An antibody Fv against a DUF7674 domain-containing protein

The starting design is an antibody Fv whose loops rest on a mostly helical surface of a DUF7674 domain-containing protein from Pseudomonadota. All structures and effects on binding described here are computed predictions, not measurements.

Target: MMGREELLGALVAASGGVQAAYEEILDAWGSEEPPVTTLLAALGYRIAEDFDSTDVDANRRLFSLIEQAMESGDNGLRTVVATGLIEALAVRAVQTEGLWKRMAPLLGPRSLYHAEAWLSE

Starting design: VH: QVQLVQSGAEVKKPGSSVKVSCKASGYTSKRYYISWVRQAPGQGLEYLGIIIINEDLTNYNEKFKGRVTITADKSTSTAYMELSSLRSEDTAVYYCARSDRTLRLRILAGMVWGQGTMVTVSS VL: DVVMTQSPLSLPVTLGQPASISCRSSQSLRKNPTGSGLYWFQQRPGQSPRRLIYEASKRASGVPDRFSGSGSGTDFTLKISRVEAEDVGVYYCMQDRDELYTFGQGTKLEIK

The prefixes H: and L: mark the binder's heavy and light chains, each numbered sequentially, and target residues have no prefix. H:R31 and H:R101 form salt bridges with E87, CDR-H2 lies along N75, R78, T79, Y113 and H114, and CDR-L3 meets the stretch from E33 to T37. Each variant is made from the best design so far.

H:L103R replaces a CDR-H3 leucine that rests against W118. As a result, predicted affinity rises greatly, and the substitution is kept. Arginine still touches W118 and adds a hydrogen bond to the L119 backbone, while H:R101 also settles against W118. A long side chain with a polar tip probably allows both packing and bonding here.

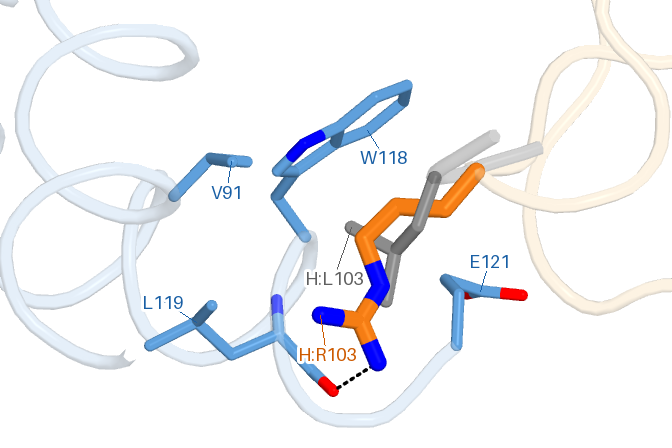
H:L103R beside V91, W118, L119 and E121, with the old side chain gray, the new one orange and target residues blue. The close-ups each come from a single predicted structure, whose polar contacts are dashed; some don't hold up in repeat predictions, and the text doesn't count them.

H:R103M exchanges that arginine, with its hold on W118 and L119, for methionine. Predicted engagement with the target fades, so arginine stays. Methionine touches both residues but cannot donate the hydrogen bond, which suggests that reach alone is insufficient.

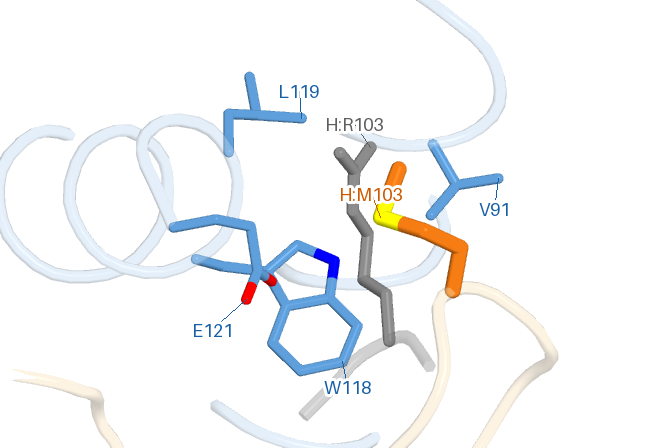
H:R103M beside W118 and L119.

H:Y33W+H:N54H+L:K31L changes residues grazing T83 and Y113, respectively, and a lysine with no stable contact. In predicted binding, this is a step backward, and it is dropped. H:W33 leans on T79 and T83, the H:H54 backbone bonds to Y113, and L:L31 brushes T38. These added contacts do not explain the loss.

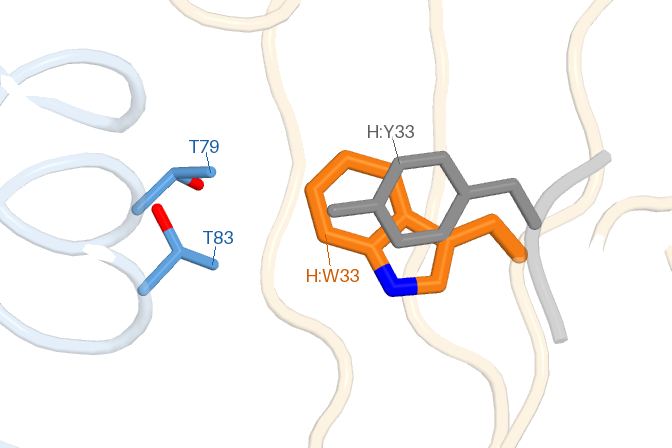
H:Y33W beside T79 and T83.

H:L57D+L:D98F+L:E99L alters a leucine against R78, an aspartate hydrogen-bonded to V36 and T37, and a glutamate bonded to T83. The computed verdict is a large loss in affinity, and the set is discarded. The variant cannot be placed reliably on the target. Removing polar groups from CDR-L3 is a plausible but unisolated cause.

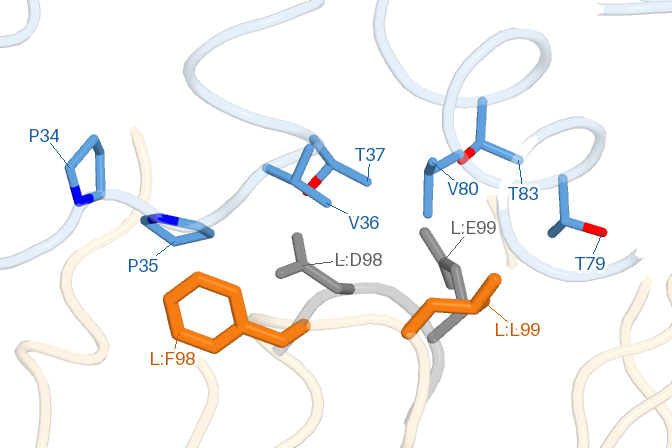
L:D98F+L:E99L laid onto the earlier design's pose, near V36, T37, T79 and T83.

H:N54H+H:D100Y+L:E99H replaces the asparagine grazing Y113, an aspartate without lasting contact, and the glutamate on T79 and T83. Modelled binding seems stronger than for the best design so far, and all three carry forward. H:H54 packs against and bonds to Y113, L:H99 preserves the glutamate's contacts, and H:R104 reaches E121, while H:Y100 finds no steady partner. The Y113 contact may help, although H:N54H also appeared in a losing set.

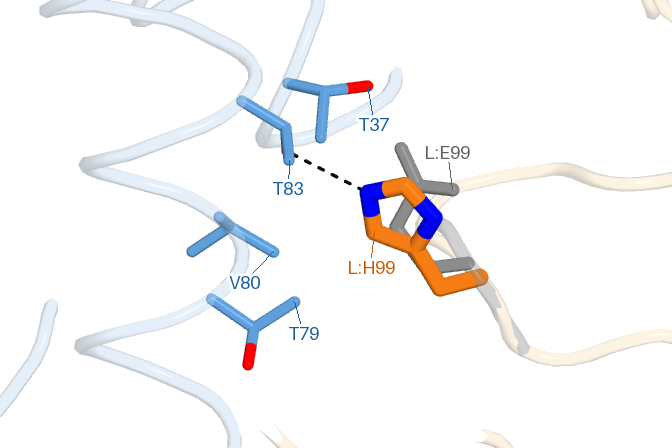
L:E99H beside T79 and T83.

H:Y33W+H:I52L+H:R106S changes two residues skimming the T79 and T83 patch and an arginine with no steady contact. Predicted affinity is gained as a result, and the set is kept. H:W33 covers both threonines, H:L52 brushes H114, and H:S106 stays unengaged. L:R30 gains a salt bridge to E32, while H:H54 lets go of Y113. Tryptophan made the same contacts in an earlier losing variant, so it cannot take the credit alone.

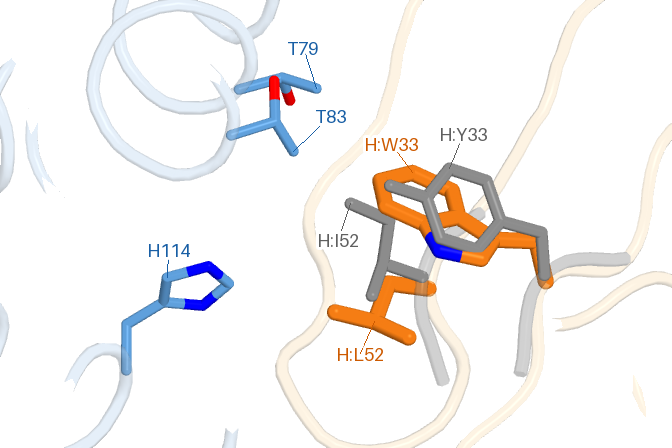
H:Y33W+H:I52L beside T79, T83 and H114.

H:L57A+H:R101F+L:P33L replaces the leucine on R78 and T79, the arginine paired with E87, and a proline against A41. Predicted engagement fades sharply, and none is retained. H:A57 keeps both neighbors and H:F101 meets H114 and W118, but the salt bridge, the A41 contact and the hydrogen bonds of H:T58 disappear. Taking a positive partner from E87 probably contributes.

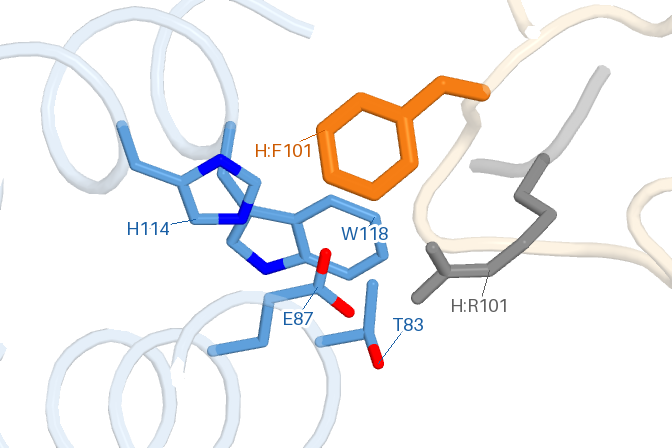
H:R101F beside E87, H114 and W118.

H:T58S trims a threonine that bonds to N75 and, through its backbone, to T79. Predicted binding shows no real gain or loss, so threonine stays. Serine makes both bonds, suggesting that the methyl group matters little.

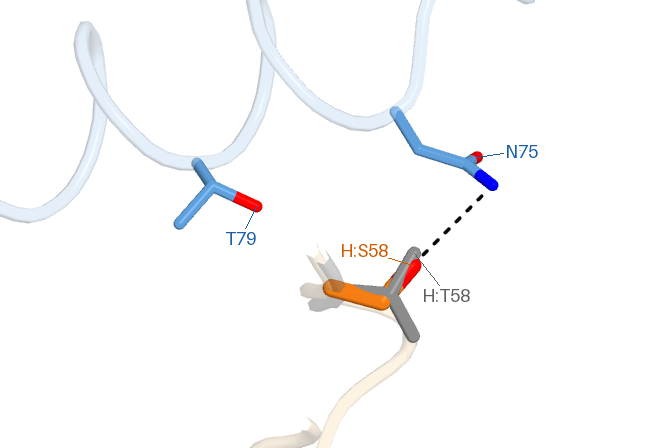
H:T58S beside N75 and T79.

H:L57Y+H:N59L+L:S28Y changes the leucine on R78 and T79 and residues lightly touching G76 and E32. The prediction reads as a large loss in affinity, and the set is dropped. No dependable pose emerges, so contacts cannot explain it, though crowding around CDR-H2 is possible.

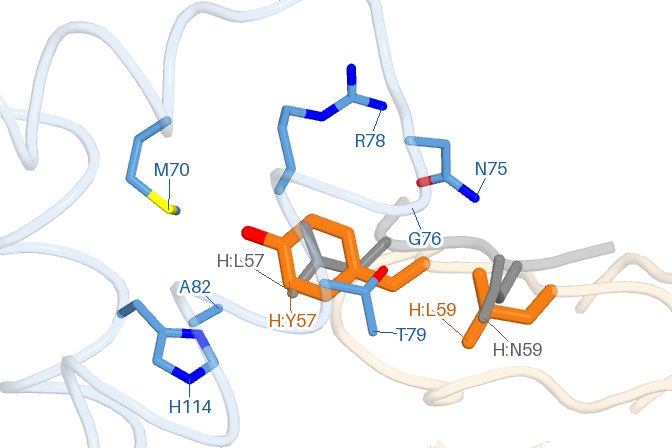
H:L57Y+H:N59L near G76, R78 and T79.

H:R31K swaps a CDR-H1 arginine now resting on A117 and E121. Modelled binding seems about level with the best design so far, which keeps arginine. Lysine touches W118, bonds to the S120 backbone and forms a salt bridge with E121, so either long, positive side chain appears to fit.

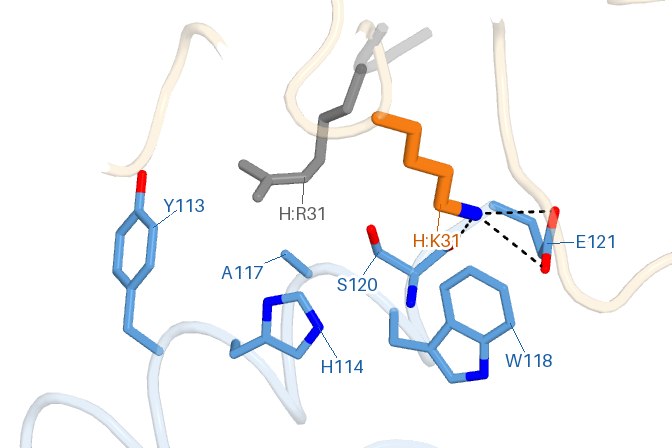
H:R31K beside A117, W118, S120 and E121.

L:D98N neutralizes the aspartate that lies against P35 and bonds to the V36 and T37 backbone and the T37 side chain. Predicted affinity is lost as a result, and aspartate remains. Asparagine makes the same contacts, so the difference may be charge: a carboxylate generally accepts stronger hydrogen bonds from backbone NH groups than an amide does.

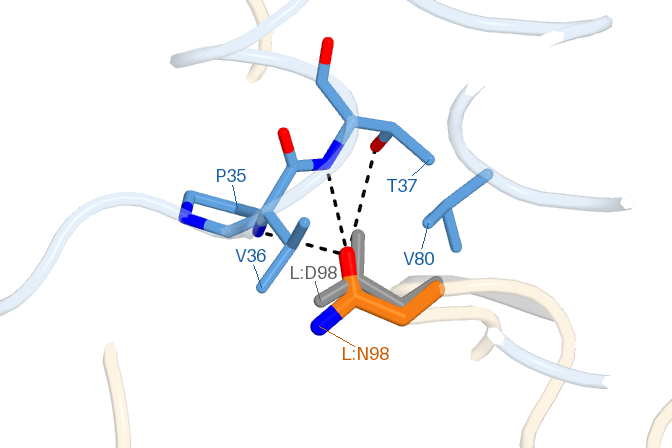
L:D98N beside P35, V36 and T37.

H:K30V+H:I53P+L:L100S changes three loop residues, none in steady contact with the target. Predicted engagement intensifies, and all three are kept. The new residues make no stable contacts either. H:R101 gains packing against T83, while L:R30 loses its bond to the A28 backbone. The contacts offer no clear explanation, though loop shape may have shifted.

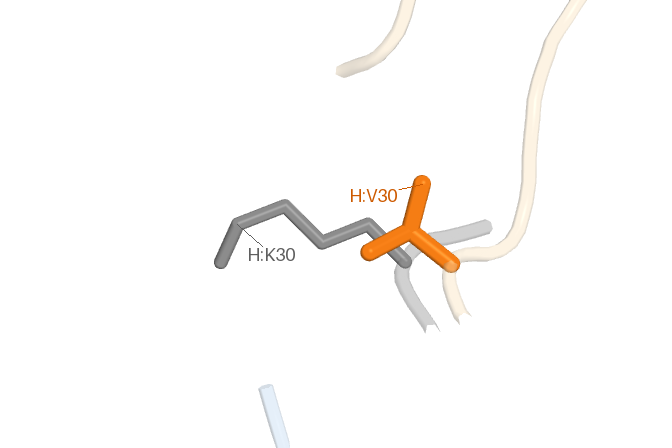
H:K30V, with no target residue close enough to draw.

L:D98Q puts a longer, neutral side chain in place of the aspartate holding V36 and T37. For predicted binding this is a step backward, so aspartate stays. Glutamine keeps the V36 backbone bond but loses those to T37. Together with the asparagine result, this suggests that the site prefers a short, charged acceptor.

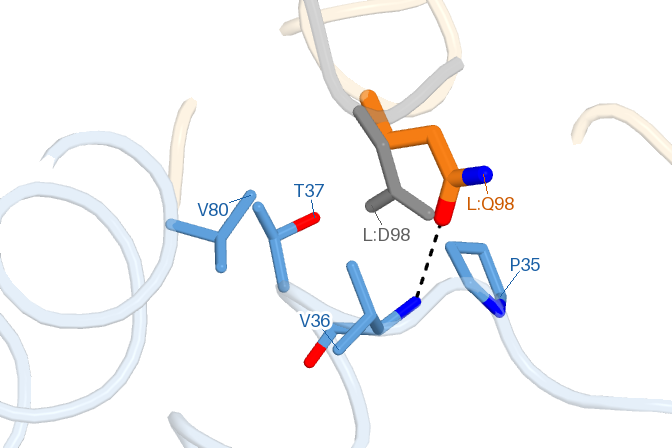
L:D98Q beside P35, V36 and T37.

L:P33D+L:H99D+L:Y101F replaces the proline on A41, the histidine on T79 and T83, and a tyrosine without steady contact. The computed reading is a large drop in affinity, and the set is discarded. L:D99 still bonds to T83 but no longer packs against either threonine, L:D33 leaves A41, and L:F101 remains unengaged. Lost packing is a likely contributor.

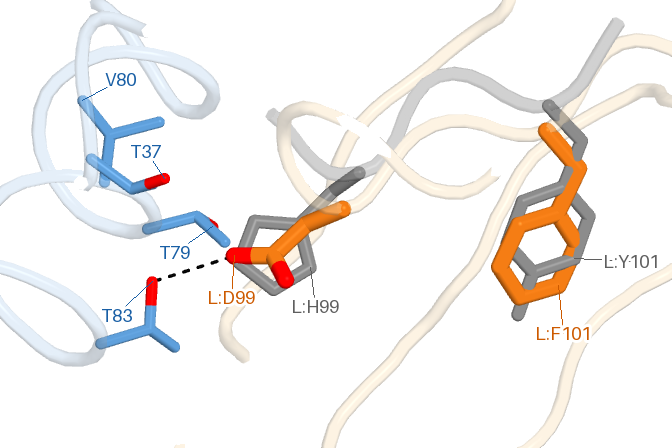
L:H99D+L:Y101F near T37, T79, V80 and T83.

H:L57Y+H:R101G+H:R103K changes the leucine on R78 and the arginines holding E87 and the L119 backbone. Modelled binding seems far weaker than for the best design so far, which stands. H:Y57 touches T79, while H:W33 loses that contact. H:G101 cannot pair with E87, and H:K103 only grazes W118, L119 and E121. Losing both arginines probably loosens CDR-H3, though the tyrosine may share the cost.

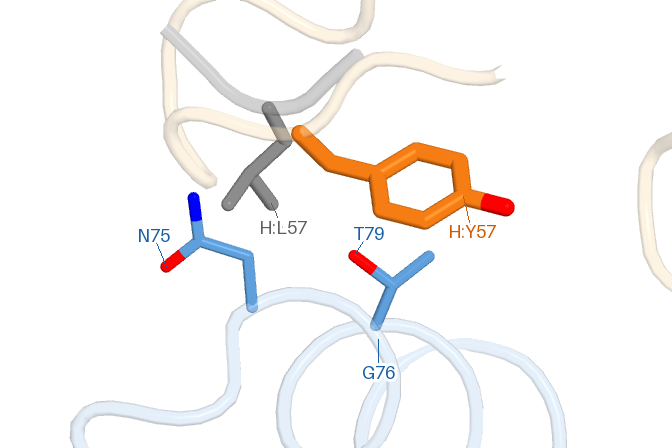
H:L57Y near N75, G76 and T79, with the old binder laid onto the new pose.

The best design overall is H:K30V+H:Y33W+H:I52L+H:I53P+H:N54H+H:D100Y+H:L103R+H:R106S+L:E99H+L:L100S. It is predicted to bind far better than the start, with a confidently modelled interface.

Final design: VH: QVQLVQSGAEVKKPGSSVKVSCKASGYTSVRYWISWVRQAPGQGLEYLGIILPHEDLTNYNEKFKGRVTITADKSTSTAYMELSSLRSEDTAVYYCARSYRTRRLSILAGMVWGQGTMVTVSS VL: DVVMTQSPLSLPVTLGQPASISCRSSQSLRKNPTGSGLYWFQQRPGQSPRRLIYEASKRASGVPDRFSGSGSGTDFTLKISRVEAEDVGVYYCMQDRDHSYTFGQGTKLEIK

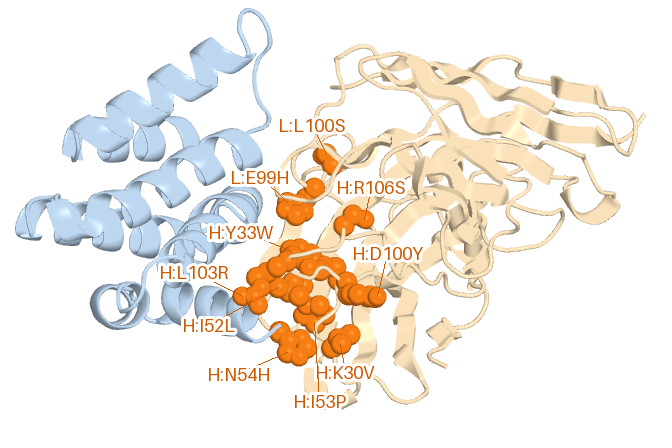
The final complex, with the target pale blue, the binder pale orange and side chains that differ from the start as orange spheres.

The predictions most clearly favor two residues, each tested alone. H:R103 combines packing along V91, W118 and L119 with a hydrogen bond to the L119 backbone, and L:D98 offers a short carboxylate to V36 and T37. Combined substitutions give less direct support to a positive H:R101 facing E87, rings at H:W33 and L:H99 over T79 and T83, and compact packing by L:P33 against A41. H:R31 tolerates lysine, and H:T58 tolerates serine.

The predictions disfavor neutralizing L:D98, removing the polar tip of H:R103, and sets that give up the E87 salt bridge or light-chain packing. Every variant replacing H:L57 also fares far worse, always alongside other substitutions, so leucine against R78 is the cautious choice.